Designing an antibody Fv against maltose O-acetyltransferase

The target is a bacterial maltose O-acetyltransferase, or one domain of it: MALGGITIEDNVQIGPNVTLLTANHDIKQMNILNTKPIHIKQGAWIGARAIILPGITIGEHAIVGAGSVVTKSVANFDVVAGNPAKVIKRNGESHG

The starting antibody Fv is: VH: QVQLQQWGAGLLKPSETLSLTCGVYGESLSDDGWSWVRQPPGKRLEWIGEILPDGRTFYHPSLKSRVTISLDMSKNQFSLNLTSVTAADTAVYFCARFPLAEQTGLDPWGQGTLVTVSS VL: DIQMTQSPSFVSASVGDRVTITCRASQGIDDNLAWYQQKPGKAPKLVIYAASNLHSGVPSRFSGSGSGTEFTLTISSLQPEDFATYYCQHGYEDGSFGQGTKLEIK

A model of the two together, with the target as the first chain:
Amino acid sequence: MALGGITIEDNVQIGPNVTLLTANHDIKQMNILNTKPIHIKQGAWIGARAIILPGITIGEHAIVGAGSVVTKSVANFDVVAGNPAKVIKRNGESHG
Amino acid sequence: QVQLQQWGAGLLKPSETLSLTCGVYGESLSDDGWSWVRQPPGKRLEWIGEILPDGRTFYHPSLKSRVTISLDMSKNQFSLNLTSVTAADTAVYFCARFPLAEQTGLDPWGQGTLVTVSS
Amino acid sequence: DIQMTQSPSFVSASVGDRVTITCRASQGIDDNLAWYQQKPGKAPKLVIYAASNLHSGVPSRFSGSGSGTEFTLTISSLQPEDFATYYCQHGYEDGSFGQGTKLEIK
């Protein structure tokens, strides 16, 4: 959900039970003065149950594998997976 | 439990196009990546390429000009086309799942299809 | 592209032996490496992923280690069902396999 400075651009696909964290410990107080915004750029694909930490940008057409914990921003077109998420594929040929 | 079943013509003449299909059961194509691997008789496994849910493909450089991997979301199938075949393309062809998750190894695999290119 | 080189090409061993197979990458691949077991006429089966993680259902006598450019697969006490050909594979853009190591009964 888009709380505390979450920006989601067009054509983003987000799987079920994805967690977007915009601030440590202060989210419970609904005080967002210390938020670190999340930006999910156009065409990104976020797999089920992924966790995105505060301040992370998910690049255009990036893929975050299911169950991943994203601790660093993801470059455009990168595919990341794991906990902590690591790049598993870079750039590829698109058919669509 | 995910299962892969593959089919397609097993005997080709030189210059024809190899066309194989892999059906995916127990999972949607949109959940993972999908790969093709081949093995010439008595030789090593050779990775051909794979396709991700967003349609991006990764191909082995030696095959890049001749290979196309495609998804058919409506049938939950993915396919391999390899053009301009020669005897060197004779191999058992396998489809496999490339999980988009912490596990990055191919699992499961299809049963394999022997494709023979006649002389 | 990234070249994968296995050694040895074949191993002759007895049941109960400890066997180690090496895989070397031509450039760094972090831990993005898998090991597969293949028996004649069958599709490969995943044994190890991410260099050291045992795949579900694989016996604990199998272990993997390494990172960067050098990796090993070890079978601590060989069983009759372990005689097969073993392949390593990196998971980056080329997805290339090693040439294989055939493990035969002595």

Binder residues carry H: for the heavy chain or L: for the light, and target residues have no prefix. Numbering is sequential along each chain. Every structure and outcome here is a computed prediction, and none is a laboratory measurement.

The site combines nonpolar side chains, including W45, I63, F77 and I88, with the basic K86, K89 and R90. At the start, CDR-H2 lies against W45, I63 and F77, and CDR-H3 reaches I88. H:E50 forms a salt bridge with K89, as L:D31 does with K86. Each trial modifies the best design so far, called the parent.

Trial 1 makes the replacement H:F98T in CDR-H3, where the phenylalanine rests against I88 and K89. The model expects binding to hold, and the parent stays. Threonine only grazes K89, and H:L100 and H:T104 lose contacts, while H:Y59 meets H95. The aromatic ring seems dispensable in this setting.

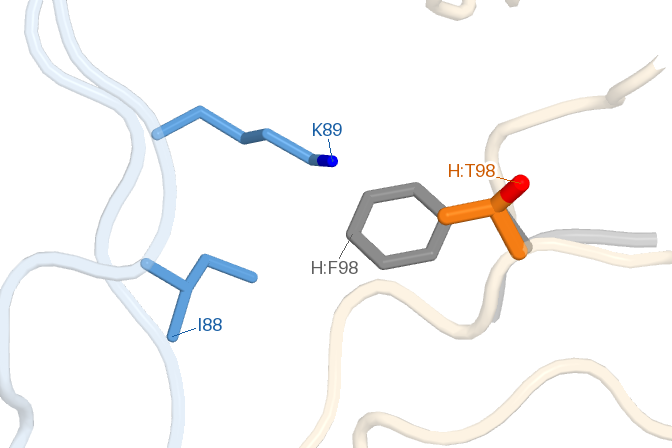
H:F98T beside I88 and K89, with the old side chain gray, the new one orange and target residues blue. In every panel, a dashed line is a polar contact in that particular model; a bond that most other predictions lack is treated as absent in the text.

Trial 2 tests H:L52M in CDR-H2, at a leucine touching I63. The binder ends up with better predicted binding, and this design becomes the parent. Methionine still touches I63, but its neighbors shift: H:D54 reaches W45, H:R56 trades packing on F77 for I63, and H:A101 gains a backbone hydrogen bond with G82. H:L100 loses its contact with W45 and its bond to A66. The flexible, unbranched side chain may let the loops settle more favorably.

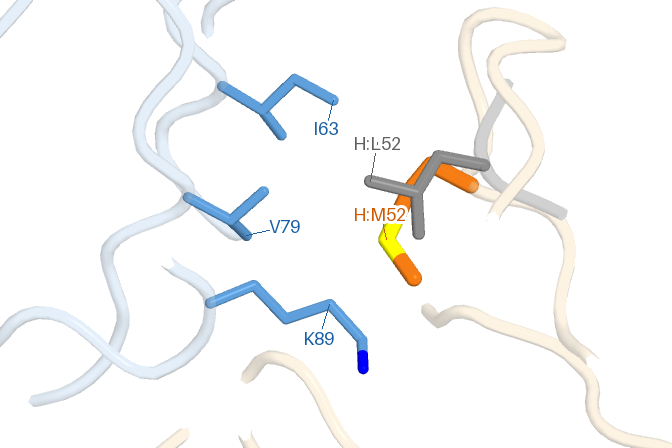
H:L52M with I63, V79 and K89.

Trial 3 moves to CDR-L3 with L:Y92D. The tyrosine lies against V87, I88 and R90, and its backbone hydrogen-bonds to K89. Taken on its own, the replacement appears to disfavor modelled binding and is dropped. Aspartate forms a salt bridge with R90, but the packing disappears, as do the bonds to K89 from this backbone and that of L:G91. The charge pair probably cannot repay those losses.

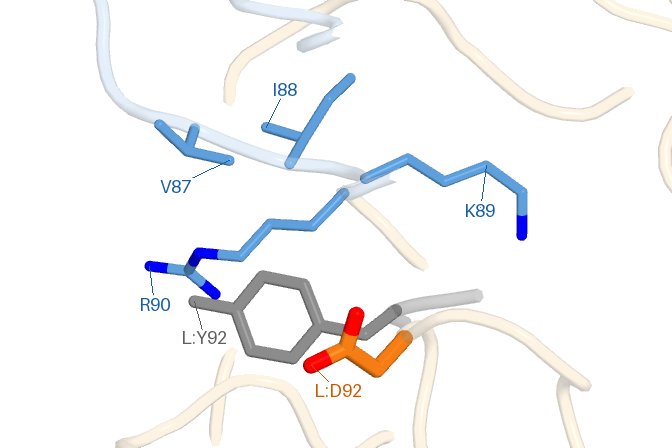
L:Y92D alongside V87, I88, K89 and R90.

Trial 4, H:F98P, returns to the ring over I88 and K89. Carrying proline, the binder is predicted to bind far worse than the parent, which is kept. No reliable bound arrangement emerges, so contacts cannot be compared. Since threonine is tolerated, the likely cause is proline's constrained backbone and missing amide hydrogen, which could distort CDR-H3.

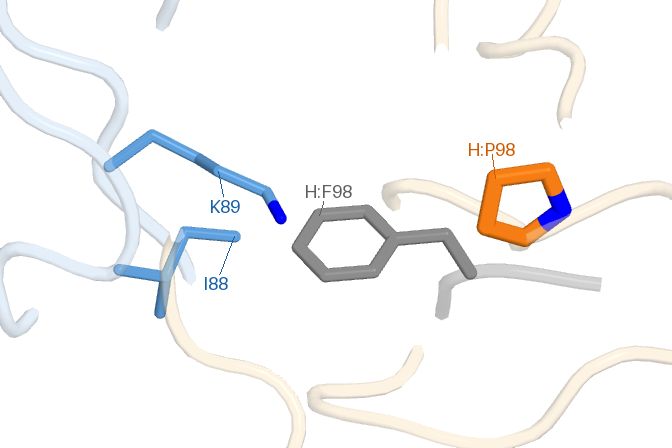
The site of H:F98P near I88 and K89.

Trial 5 makes H:E50N in CDR-H2, where glutamate lies along K89 and pairs with its charge. Introducing asparagine is expected to lower binding sharply, and the replacement is discarded. The model cannot place this binder with confidence. A neutral amide cannot form the salt bridge, which suggests that the charge pair anchors the interface.

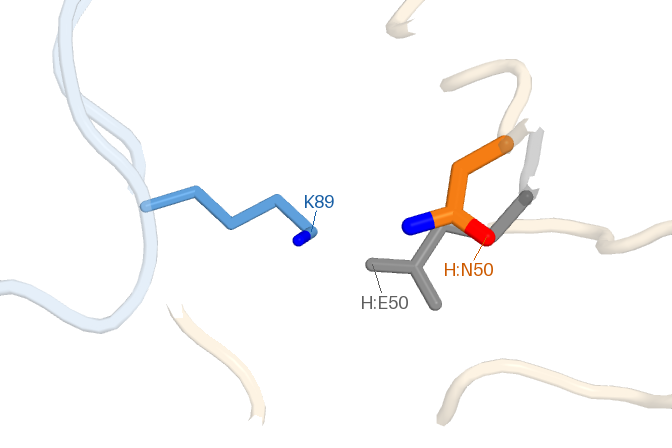
The site of H:E50N near K89.

Trial 6 applies H:P53L to the CDR-H2 proline resting on W45. The model expects binding to fall, so proline stays. Leucine also touches W45, but in CDR-H3, H:A101 loses its bond to G82 and H:Q103 leaves K86 and I88. The compact, rigid proline may help seat both loops.

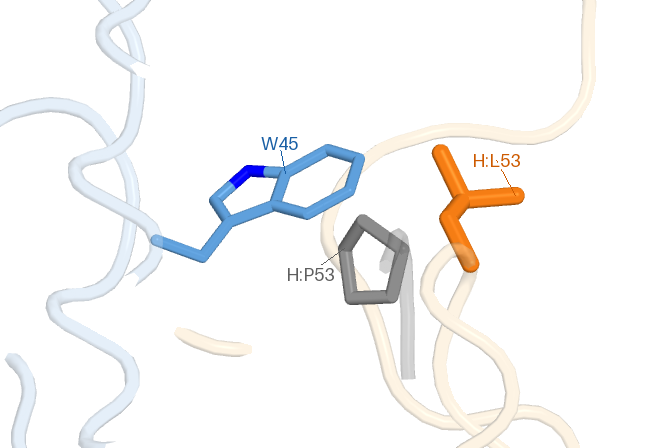
H:P53L next to W45.

Trial 7 tests H:L100Y in CDR-H3, where leucine only skims a surface that includes G65, A66, V79, A81 and I88. The binder ends up binding worse in the prediction, and the parent stands. Tyrosine packs against I63, V79 and I88, and L:D30 gains a salt bridge with R90. However, H:D54 loses W45 and I63, and H:E50 loses its packing against K89. The ring plausibly makes room for itself at the expense of CDR-H2.

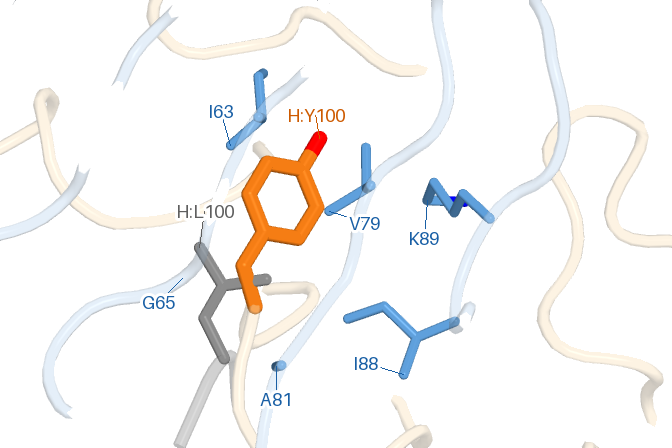
H:L100Y among I63, G65, V79, A81, I88 and K89.

Trial 8, H:P53Y, offers W45 an aromatic partner in place of proline. By itself, this appears to weaken predicted binding, and it is not kept. Tyrosine touches both W45 and I63, yet the hydrogen bonds from H:A101 to G82 and from L:N32 to I88 disappear, and L:Y92 leaves R90. As with leucine, added bulk or lost rigidity seems to disturb contacts elsewhere.

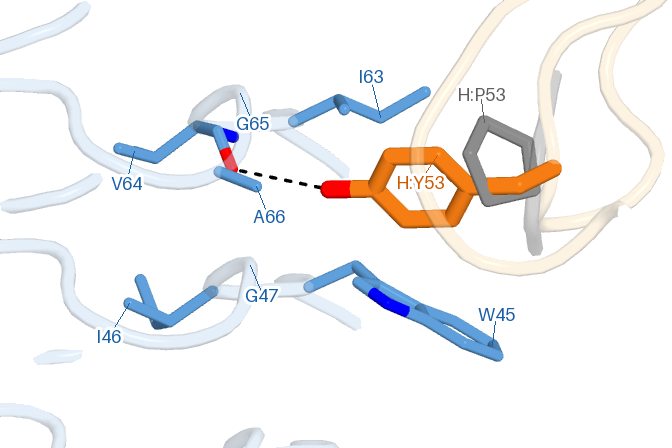
H:P53Y with W45, I63 and neighboring target residues.

Trial 9 makes L:G91S in CDR-L3, at a glycine whose backbone hydrogen-bonds to K89. Carrying serine, the binder is expected to bind like the parent, which remains in place. The bond survives, and new backbone bonds link L:Y92 to R90 and L:E93 to K89, while H:A101 and H:Q103 lose contacts. Light-chain gains may offset heavy-chain losses.

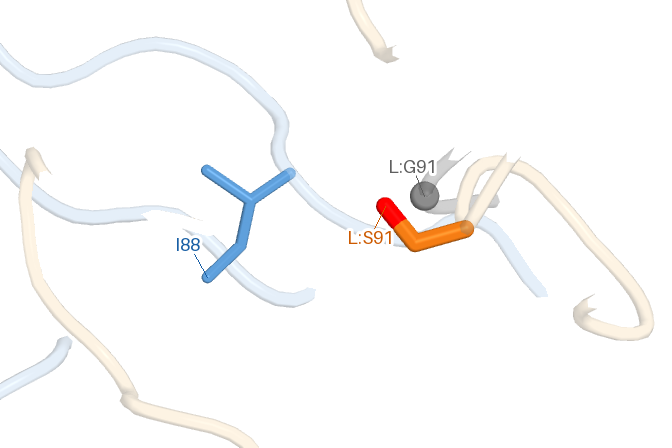
L:G91S near I88.

Trial 10 tests H:D54M in CDR-H2, where aspartate sits against W45 and I63. Introducing methionine is predicted to raise binding, and the replacement joins H:L52M in the parent. The contact partners are unchanged, so they alone do not explain the gain. A likely reason is that an uncharged side chain avoids the cost of stripping water from a carboxylate beside nonpolar residues.

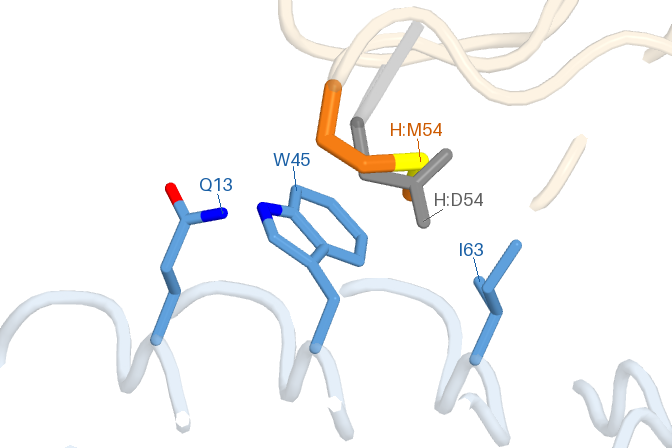
H:D54M with Q13, W45 and I63.

Trial 11 applies H:Y59D to a CDR-H2 tyrosine touching the target histidine H95. The model expects binding to stay about level, and the parent is unchanged. Aspartate finds no lasting partner, suggesting that the tyrosine's contact contributes little.

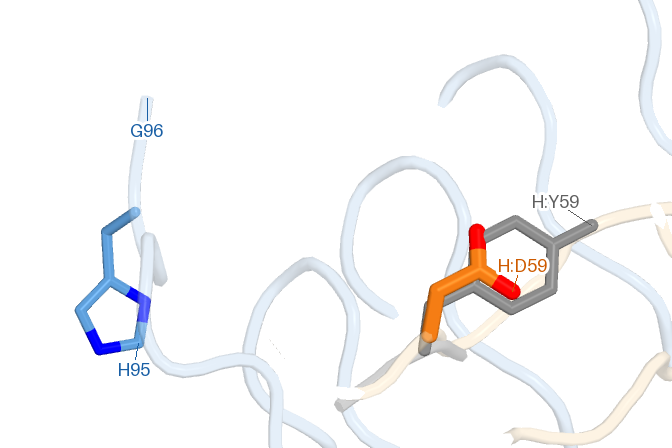
H:Y59D near H95 and G96.

Trial 12, H:M54Y, exchanges the methionine lying on W45 and I63 for a ring. The binder ends up with weaker predicted binding, so methionine stays. Tyrosine keeps W45 but loses I63. A broad, rigid side chain probably adapts to this spot less well than a flexible one.

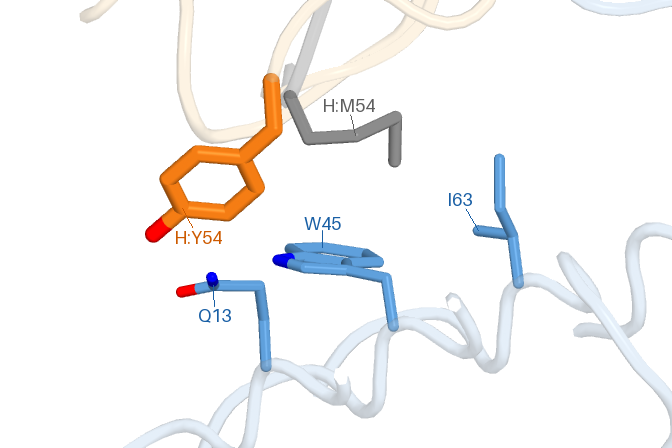
H:M54Y with Q13, W45 and I63.

Trial 13 enlarges the ring against I88 and K89 through H:F98W. Taken alone, this appears to disfavor computed binding and is set aside. Tryptophan retains only K89, H:M54 moves from I63 to Q13, and L:E93 loses its salt bridge with R90. Threonine also gives up I88 without a clear penalty, so crowding by the larger ring is a likelier cause than that lost contact.

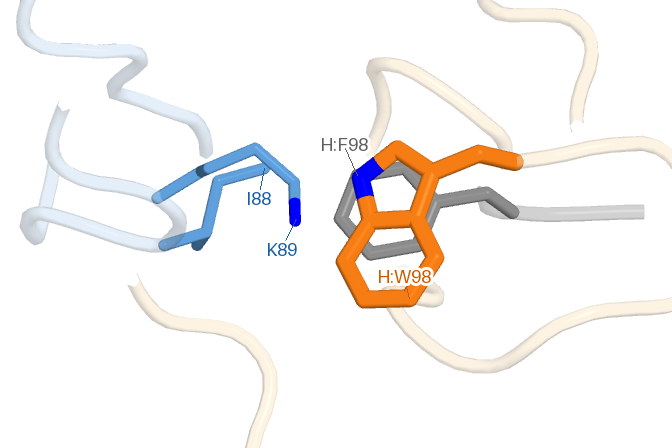
H:F98W beside I88 and K89.

Trial 14, H:E50D, shortens the acid that packs and pairs with K89. Carrying aspartate, the binder is predicted to bind much like the parent, and glutamate is retained. The packing goes but the salt bridge remains. Aspartate and asparagine are nearly the same size, so their different outcomes point to charge as the property that matters here.

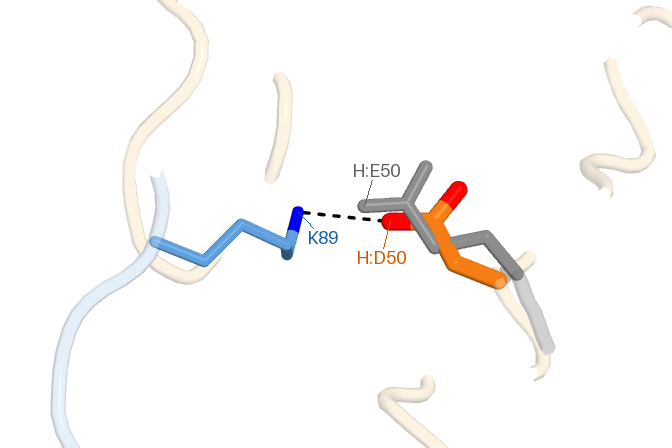
H:E50D next to K89.

Trial 15 combines H:R56L and H:T57Y in CDR-H2. The arginine touches I63 and F77 and hydrogen-bonds to the backbones of H61 and F77, while the threonine merely brushes S94, H95 and G96. Introducing the pair is expected to raise binding, and both enter the parent. Leucine gives up the hydrogen bonds but lies against I63, F77, G92 and E93. Tyrosine runs along E93, S94 and H95, bonding backbone to backbone with E93 and also hydrogen-bonding to H95. Nearby, H:M54 shifts from I63 to Q13 and G43, and H:L100 regains W45. Broader coverage of the target's terminal loop may explain the gain, though neither replacement can be credited separately.

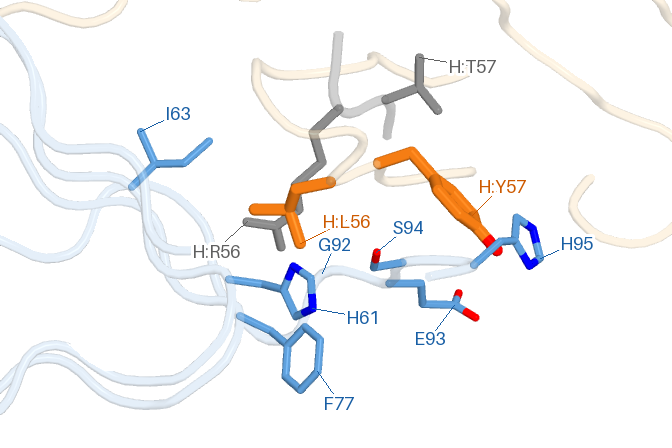
H:R56L and H:T57Y with H61, I63, F77 and G92 through H95.

Trial 16 makes H:M54Q, at a methionine now touching Q13, G43 and W45. The model expects binding to hold, and the parent stays. Glutamine packs against Q13 and W45 and hydrogen-bonds to Q13 and the backbones of N11, G43 and A44. Elsewhere, H:L100 loses its bond to A66. The new bonds may only repay the cost of burying an amide. Flexibility and lack of charge, which both residues share, seem to matter more than hydrophobicity.

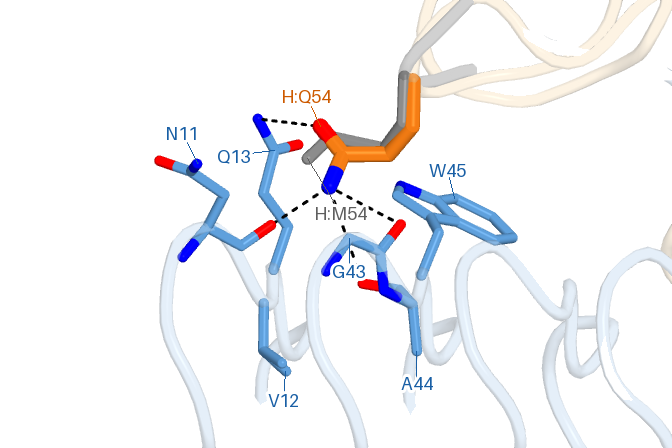
H:M54Q among N11, V12, Q13, G43, A44 and W45.

The best design is that of trial 15, carrying H:L52M, H:D54M, H:R56L and H:T57Y. It is predicted to bind far better than the start, with a confidently modelled interface.

Its sequence is: VH: QVQLQQWGAGLLKPSETLSLTCGVYGESLSDDGWSWVRQPPGKRLEWIGEIMPMGLYFYHPSLKSRVTISLDMSKNQFSLNLTSVTAADTAVYFCARFPLAEQTGLDPWGQGTLVTVSS VL: DIQMTQSPSFVSASVGDRVTITCRASQGIDDNLAWYQQKPGKAPKLVIYAASNLHSGVPSRFSGSGSGTEFTLTISSLQPEDFATYYCQHGYEDGSFGQGTKLEIK

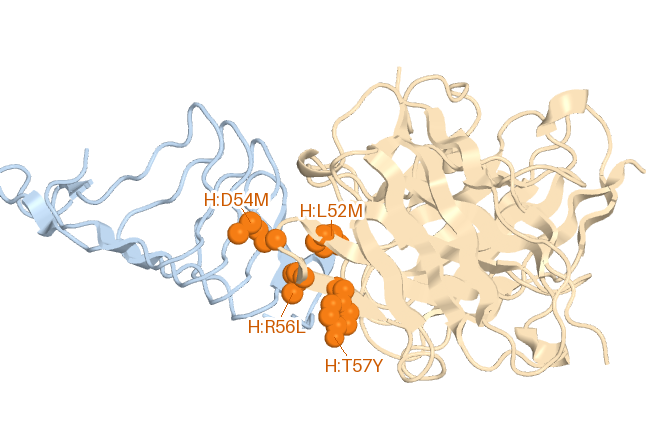
The final complex, with the target pale blue, the binder pale orange and side chains that differ from the start as orange spheres.

Against this target, the predictions favor a binder organized around K89, with an acid of either length at H:50 and backbone hydrogen bonds from L:91 and L:92. Tyrosine at L:92 adds packing on I88 and R90, while acids at L:31 and L:93 pair with K86 and R90. Across W45, I63 and F77, they favor uncharged CDR-H2 side chains: methionine at H:52, proline at H:53, and methionine or glutamine at H:54. Leucine at H:56 together with tyrosine at H:57 extends the interface along G92 to H95.

The predictions disfavor removing the charge at H:50, placing aspartate at H:54 or L:92, and putting proline at H:98. They also disfavor larger side chains at H:53 and bulkier aromatic ones at H:54, H:98 and H:100, where even a new local contact can come at the expense of others across the interface.